Shaping a nanobody against a KTSC domain protein

The starting design is a 121-residue nanobody, modelled with its three binding loops (CDR1, CDR2 and CDR3) and part of its framework against a KTSC domain-containing protein from Enterobacteriaceae. Every structure and every effect on binding described here comes from calculation, not experiment.

Target sequence: MKRHPVQSKTFKSAGYDPTCSIMEIEYANGRVEQFLGVPAKTWQTFLMSNEKESWFSNNIKSSFFKVAVS

Starting nanobody: EVQLVESGGGLVKPGGSLRLSCAASGFTFSIYHMAWFRQAPGKEREFVSAISLSGRTYYVDSVKGRFTISRDNAKNSLYLQMNSLRAEDTAVYYCAAVAYDPSLGKYQKYWGQGTLVTVSS

A model of the two together, with the target as the first chain:
Amino acid sequence: MKRHPVQSKTFKSAGYDPTCSIMEIEYANGRVEQFLGVPAKTWQTFLMSNEKESWFSNNIKSSFFKVAVS
Amino acid sequence: EVQLVESGGGLVKPGGSLRLSCAASGFTFSIYHMAWFRQAPGKEREFVSAISLSGRTYYVDSVKGRFTISRDNAKNSLYLQMNSLRAEDTAVYYCAAVAYDPSLGKYQKYWGQGTLVTVSS
């Protein structure tokens, strides 16, 4: 999965695979988490958010299952 | 209302097999990801396996090659075939889904009540 740099104190990069609806987030400390079933529109809204940290917490972390950590 | 009901748990010897089922209702099953989680005594609930709406599958490393997740959209059912069972697989197994809740305007996590799998000699 290809990740893009993200301007955030919390996140280093984020990526999305539309074939499987999996969002991947890399934290500033190097941890990587994947979230299942994230709709493409939800992913696009995250990318466009000016408040990525709070938006992610309220709309992705609370709503979708985490499946992997590195 | 969303309901997830697991079945197929039981007592099995190491090396044995079980097939878990999850009957789903109250949402459009075919358009959501489904997953299995498990919780061993004294431990936190952990991810086991997931299957996408397109059929792509995901497994935690400890079960790869032994467990197979599948779905039957016509029957609104999720399955977990568990082979080569080990003592460390002993846990309550939960069916899990994310479905859109129009009353809240957002996606919500839903859990079944669980089915116990005990692997013991």

Residues are numbered sequentially along each chain, not by an antibody scheme, and belong to the nanobody unless marked as the target's. F37, A96, V98, K109 and W111 gather around target F65. Y107 lies against target P39 and F64, while K109 hydrogen-bonds to the backbone of target K61. H33, S54, R56 and Y58 meet a second patch around target C20.

1. What happens with A50L in CDR2 and K106N, Y107Q and K109V in CDR3? Predicted affinity falls. The variant cannot be placed reliably, so its contacts are unknown. Losing the tyrosine ring beside target P39 and the lysine's bond to target K61 is a plausible cause.

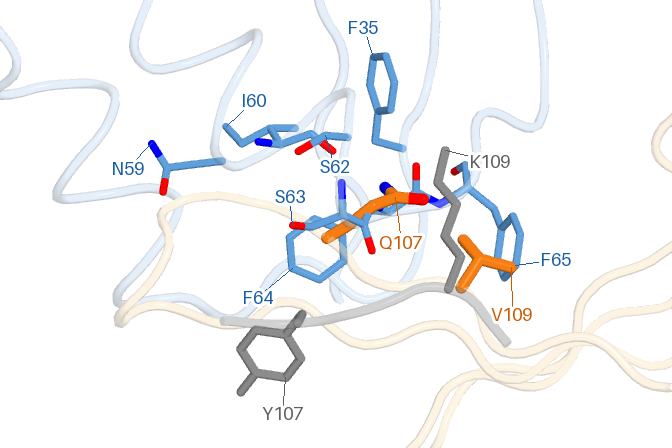
Y107Q and K109V overlaid on the earlier pose near target S63, F64 and F65, with old side chains gray, new ones orange and target residues blue. Only one of the repeated predictions is pictured each time, with dashes for its possible hydrogen bonds; only those that persist from model to model count as bonds in the text.

2. How do the CDR3 changes A97H and K109L fare? They come out behind the starting design in the prediction, again without a dependable structure. A97 only grazes target F65, and leucine lacks the amino group that K109 offers to the backbone of target K61.

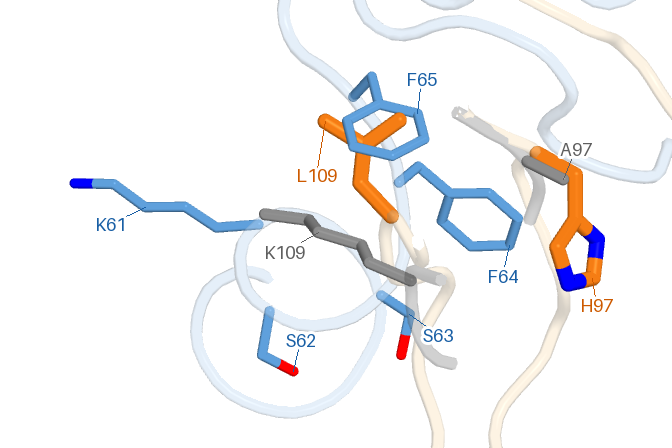
K109L and A97H overlaid on the earlier pose, beside target K61 through F65.

3. What about H33W in CDR1 with A97K? Predicted affinity rises, and this becomes the parent sequence, on which further changes are made. W33 gives up histidine's bond to the backbone of target C20 but keeps contact with target L36 and G37, where a broader ring may fit better. K97, like alanine, only brushes target F65, and K109 shifts its bond from target K61 to S62. Neither change is tested alone.

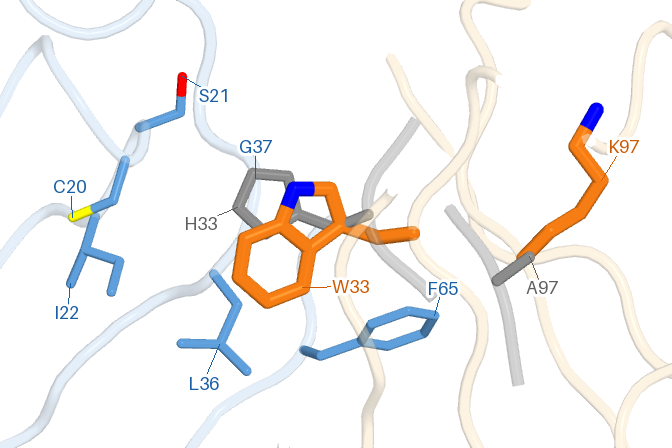
H33W and A97K with target C20, L36, G37 and F65.

4. Where do A96V, V98I, Y107F and K109E lead? The calculation strongly disfavors them and finds no convincing placement. Larger side chains at 96 and 98 may crowd target F65, and glutamate cannot donate lysine's hydrogen bond to the backbone of target S62.

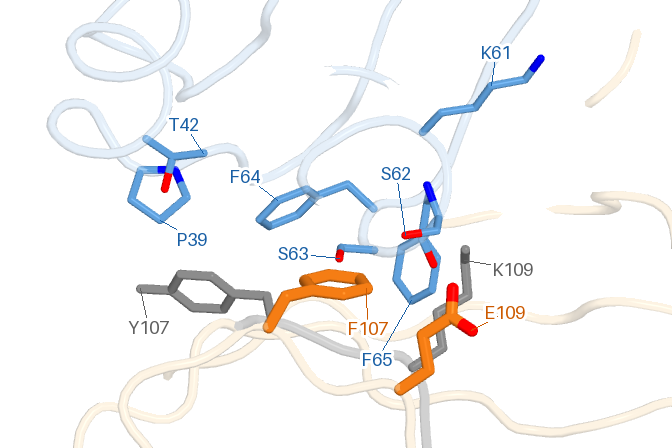
Y107F and K109E superimposed on the earlier pose, near target P39 and K61 through F65.

5. What follows from K97A, V98S, K106R and Q108K, all in CDR3? The set is predicted to be helpful and enters the parent sequence. Serine keeps valine's contacts with target F64 and F65 while adding a hydrogen bond to the backbone of target S63, a plausible source of the gain. Positions 97, 106 and 108 remain peripheral, and the K109 bond returns to target K61.

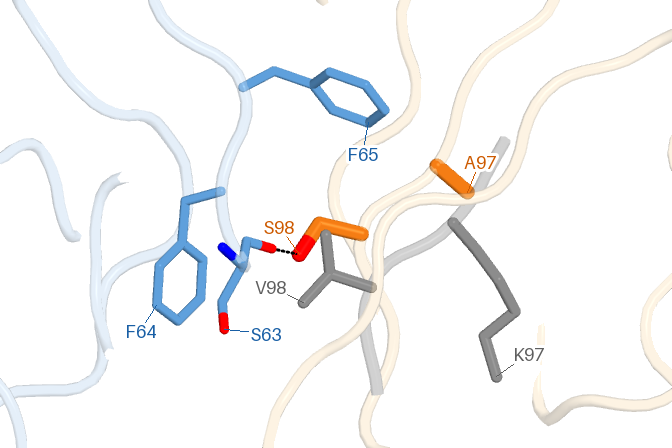
V98S and K97A beside target S63, F64 and F65.

6. What if S98V and R106K undo part of that trial? Predicted affinity decreases. Valine still meets target F64 and F65 but has no hydroxyl for target S63. K106 gains a bond to the backbone of target N58, so the missing serine seems the likelier cause.

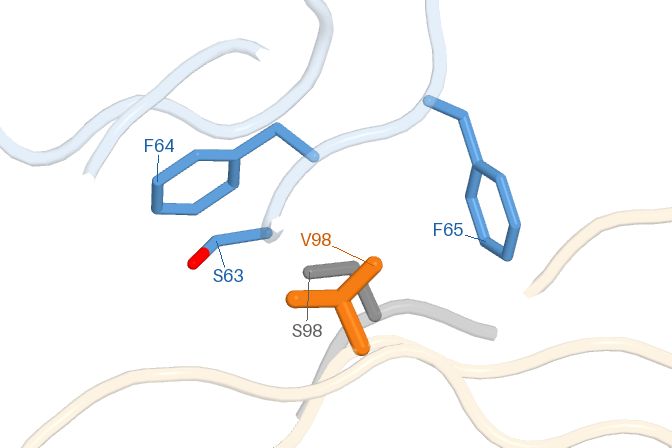
S98V with target S63, F64 and F65.

7. How does the design respond to Y58F, A96E, Y107F and K109E? It comes out far behind in the prediction, with no trustworthy arrangement. The glutamates are reasonable suspects: one puts a charge where alanine meets the ring of target F65, and the other may repel the backbone oxygen of target K61.

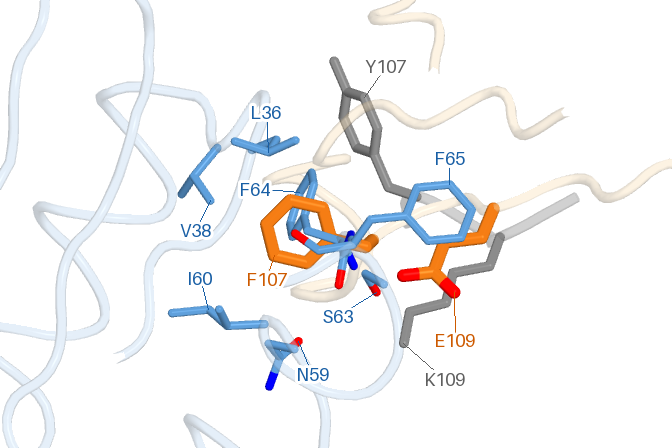
Y107F and K109E laid over the earlier pose, near target L36, S63, F64 and F65.

8. And A96M with K109Q? This pair is predicted to be very harmful, and its position on the target is uncertain. Methionine may be too large for alanine's place against target F65. Glutamine can donate hydrogen bonds, but lacks lysine's charge and some of its reach.

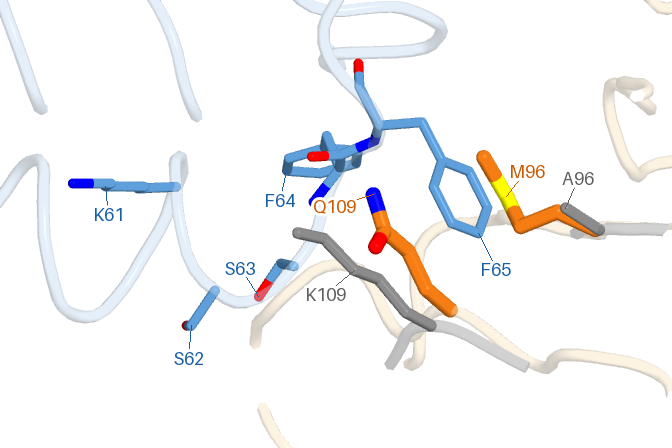
K109Q and A96M set on the earlier pose, beside target K61 through F65.

9. What comes of S98V, A99G, K108R and K109R? Predicted affinity falls sharply. R109 bonds to the backbone of target S62 and F64 as well as K61, but V98 loses the bond to target S63, and Y107 loses its close fit against that residue. Positions 99 and 108 contribute little contact before or after. Added hydrogen bonds evidently need not offset losses nearby.

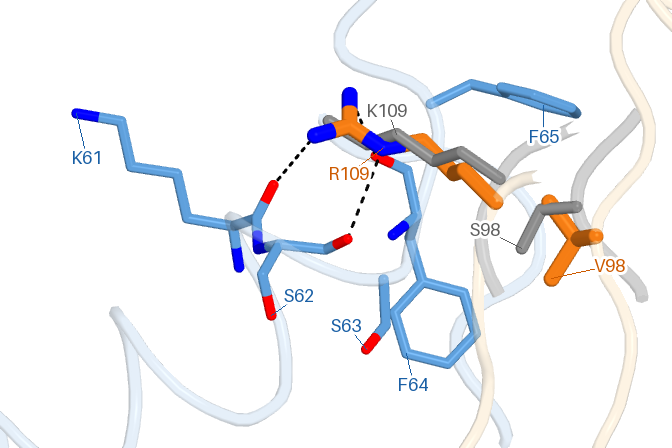
K109R and S98V along target K61 through F65.

10. What is the effect of R56L, A97L, S98H and K109E? The variant is heavily disfavored by the calculation, which leaves its placement unresolved. It replaces the arginine lying against target C20 and the side chains that bond to target S63 and K61, so the blame cannot be assigned to one change.

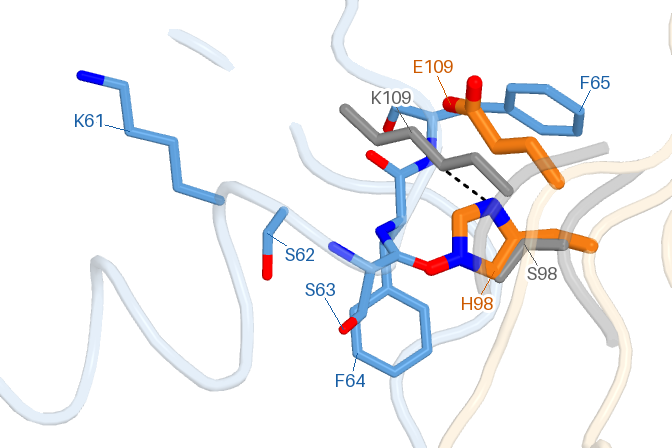
S98H and K109E with target K61 through F65.

11. How do W33L and S98R compare with the parent sequence? Predicted affinity decreases greatly. Leucine keeps target L36 and reaches target F65, but gives up tryptophan's contacts in this parent with target C20, I22 and G37. R98 stays against target F64 and F65 without serine's bond, and Y107 leaves target P39, perhaps displaced by the added bulk.

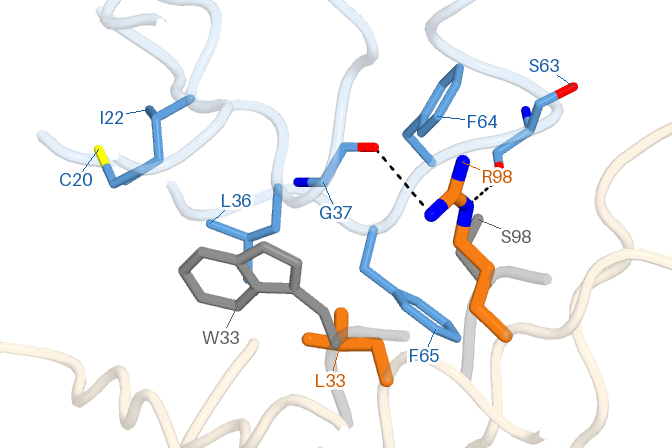
S98R and W33L among target C20, I22, L36, G37 and S63 through F65.

12. What do S98F and Y107H do? They are predicted to be very harmful, and no reliable complex emerges. Phenylalanine puts a large ring where a small hydroxyl bonds to target S63, while histidine would offer target P39 and F64 less surface than tyrosine does.

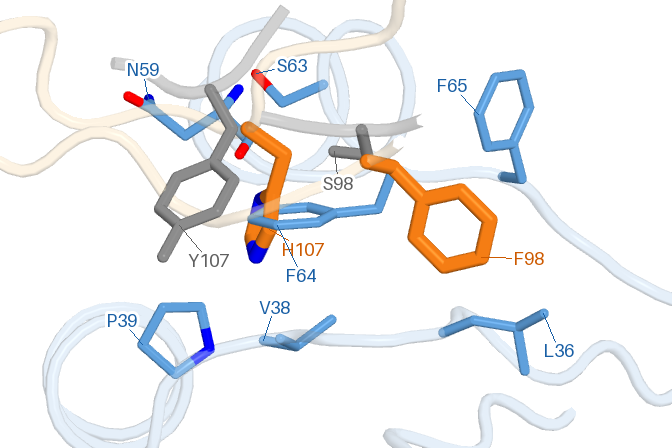
Y107H and S98F overlaid on the earlier pose, near target P39 and S63 through F65.

13. What about L53D in CDR2 with K109R? The pair comes out ahead in the prediction and joins the parent sequence. Position 53 has no lasting target contact in either form. Arginine keeps the backbone bond to target K61 and adds one to target F64, suggesting that its broad guanidinium group can bridge this stretch. Unlike in trial 9, S98 is present.

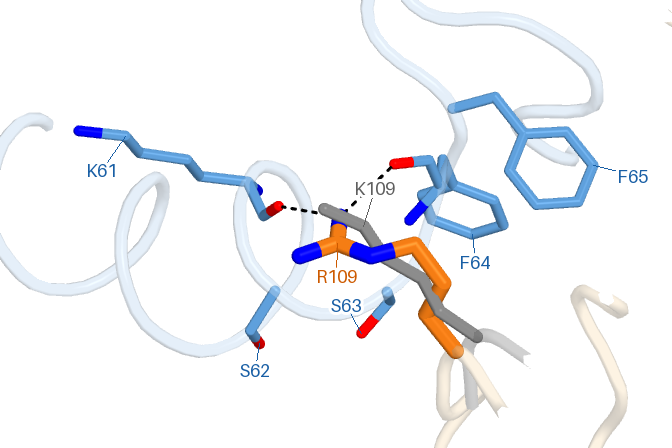
K109R beside target K61 through F65.

14. How does the design take S98G and Y107G? Predicted affinity falls steeply. Without side chains, both positions only skim the target, losing their bonds to target S63 and the ring's fit against target P39 and F64. Y100 comes to rest on target P39, apparently without compensating, and the glycines may also loosen CDR3.

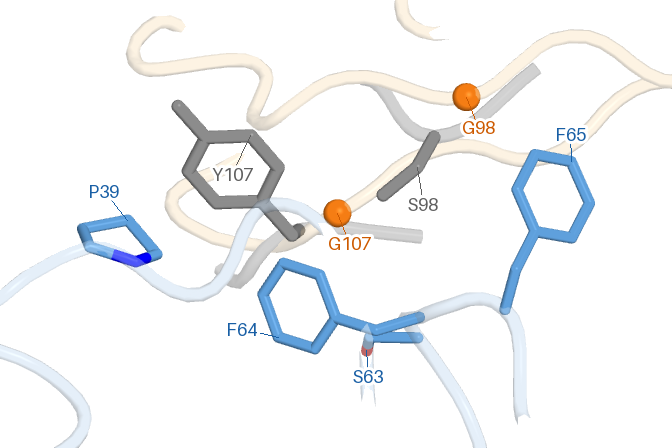
Y107G and S98G with target P39, S63, F64 and F65.

15. Where do A97V and R109K leave the design? It comes out behind in the prediction. Position 97 still makes only glancing contact with target F65. Lysine keeps the bond to target K61 but loses the one to target F64, which supports a role for arginine in trial 13 without isolating it.

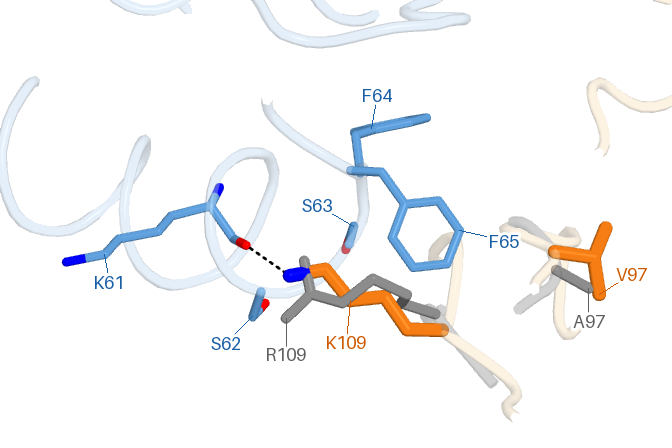
R109K and A97V along target K61 through F65.

16. What results from I31T in CDR1 and Y58F in CDR2? The calculation strongly disfavors the pair. Neither residue at 31 has steady target contact, and the ring at 58, now without its hydroxyl, only brushes target I22. These small differences do not explain so large a loss.

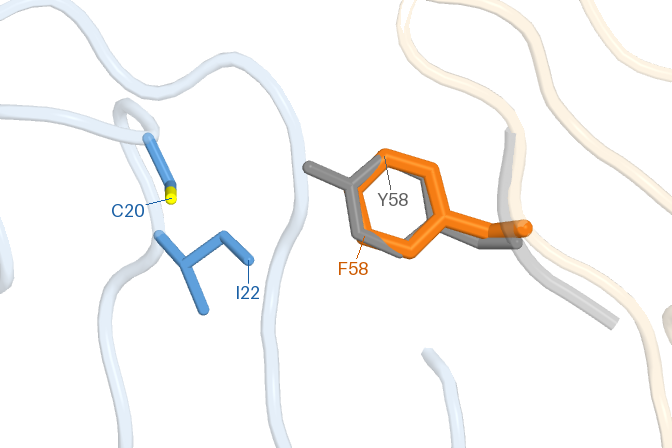
Y58F next to target C20 and I22.

17. And Y58F accompanied by S54G, T57L and A99G? Predicted affinity increases, and all four changes pass into the parent sequence. Here F58 rests against target I22 as tyrosine does, so the hydroxyl appears dispensable in this setting. The other positions make no persistent target contact before or after. The contacts leave the gain unexplained, though loop shape could matter.

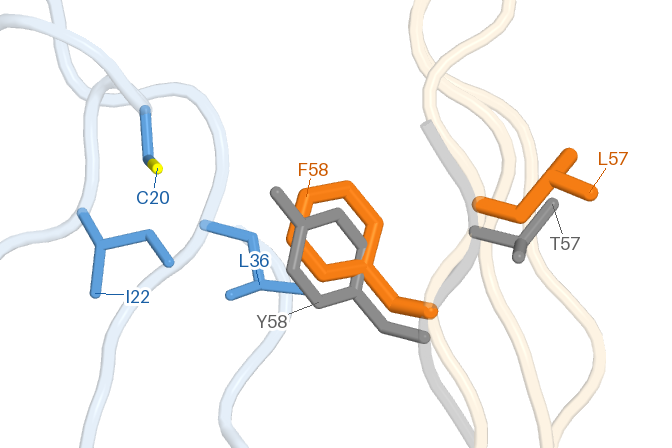
Y58F and T57L near target C20, I22 and L36.

18. How do F58V, R106K, Y107N and K108T fare? They come out far behind in the prediction. V58 no longer reaches target I22, and N107 loses target P39, although it still meets target F64 and its backbone still bonds to target S63. Positions 106 and 108 stay peripheral, which points to the lost rings, but R109 also shifts a bond from target K61 to S62.

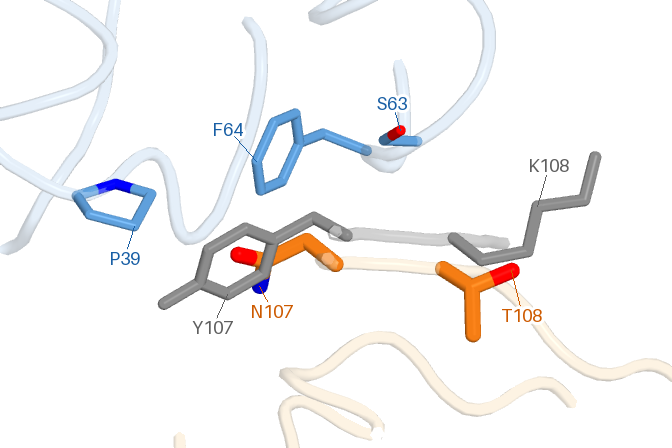
Y107N and K108T with target P39, S63 and F64.

19. What happens when S98V and R109K come together? Predicted affinity decreases greatly. Lysine here retains the backbone bonds to target K61 and F64, though it loses touch with target S62. Valine again forfeits the bond to target S63, a likely contributor given trials 6 and 9.

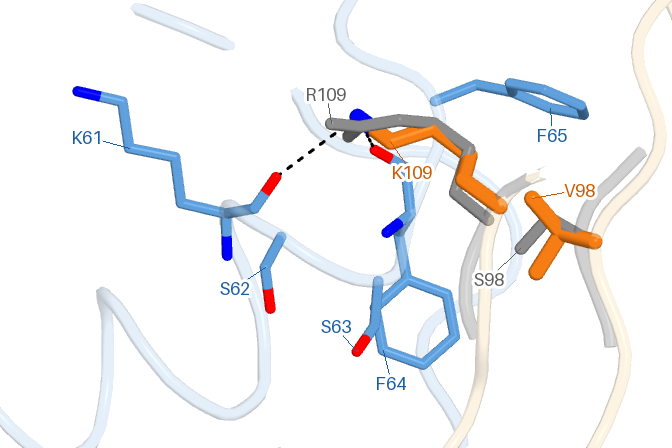
R109K and S98V beside target K61 through F65.

The best design is the one from trial 17, far ahead of the start in the prediction and with a confidently modelled interface. It carries H33W, L53D, S54G, T57L, Y58F, V98S, A99G, K106R, Q108K and K109R.

Final nanobody: EVQLVESGGGLVKPGGSLRLSCAASGFTFSIYWMAWFRQAPGKEREFVSAISDGGRLFYVDSVKGRFTISRDNAKNSLYLQMNSLRAEDTAVYYCAASGYDPSLGRYKRYWGQGTLVTVSS

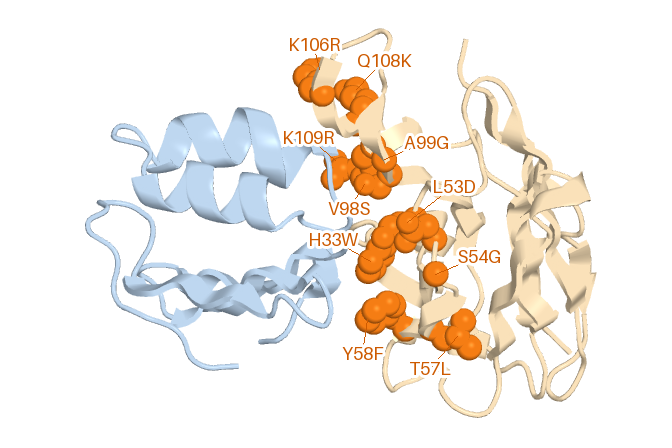
The whole final complex, with the target pale blue, the nanobody pale orange and side chains that differ from the start as orange spheres.

What, then, does this target want from a binder? The predictions favor a nonpolar seat for target F65, built from A35, F37 and A96, together with hydrogen bonds to the target backbone just before it. A small serine at 98 supplies the bond to target S63, and a long, positive side chain at 109, preferably arginine alongside that serine, reaches target K61 and F64. Aromatic rings cover the surrounding surface: Y107 on target P39 and F64, W33 on target L36 and G37, F58 on target I22, and the unvaried F47 on target L36 and V67.

The calculation disfavors variants that replace S98 or Y107, enlarge A96, remove the ring at 33 or 58, or put a neutral or acidic residue at 109. Because every trial combines changes, each preference is an inference, and K109R and Y58F show that the same change can appear in both a predicted gain and a large predicted loss.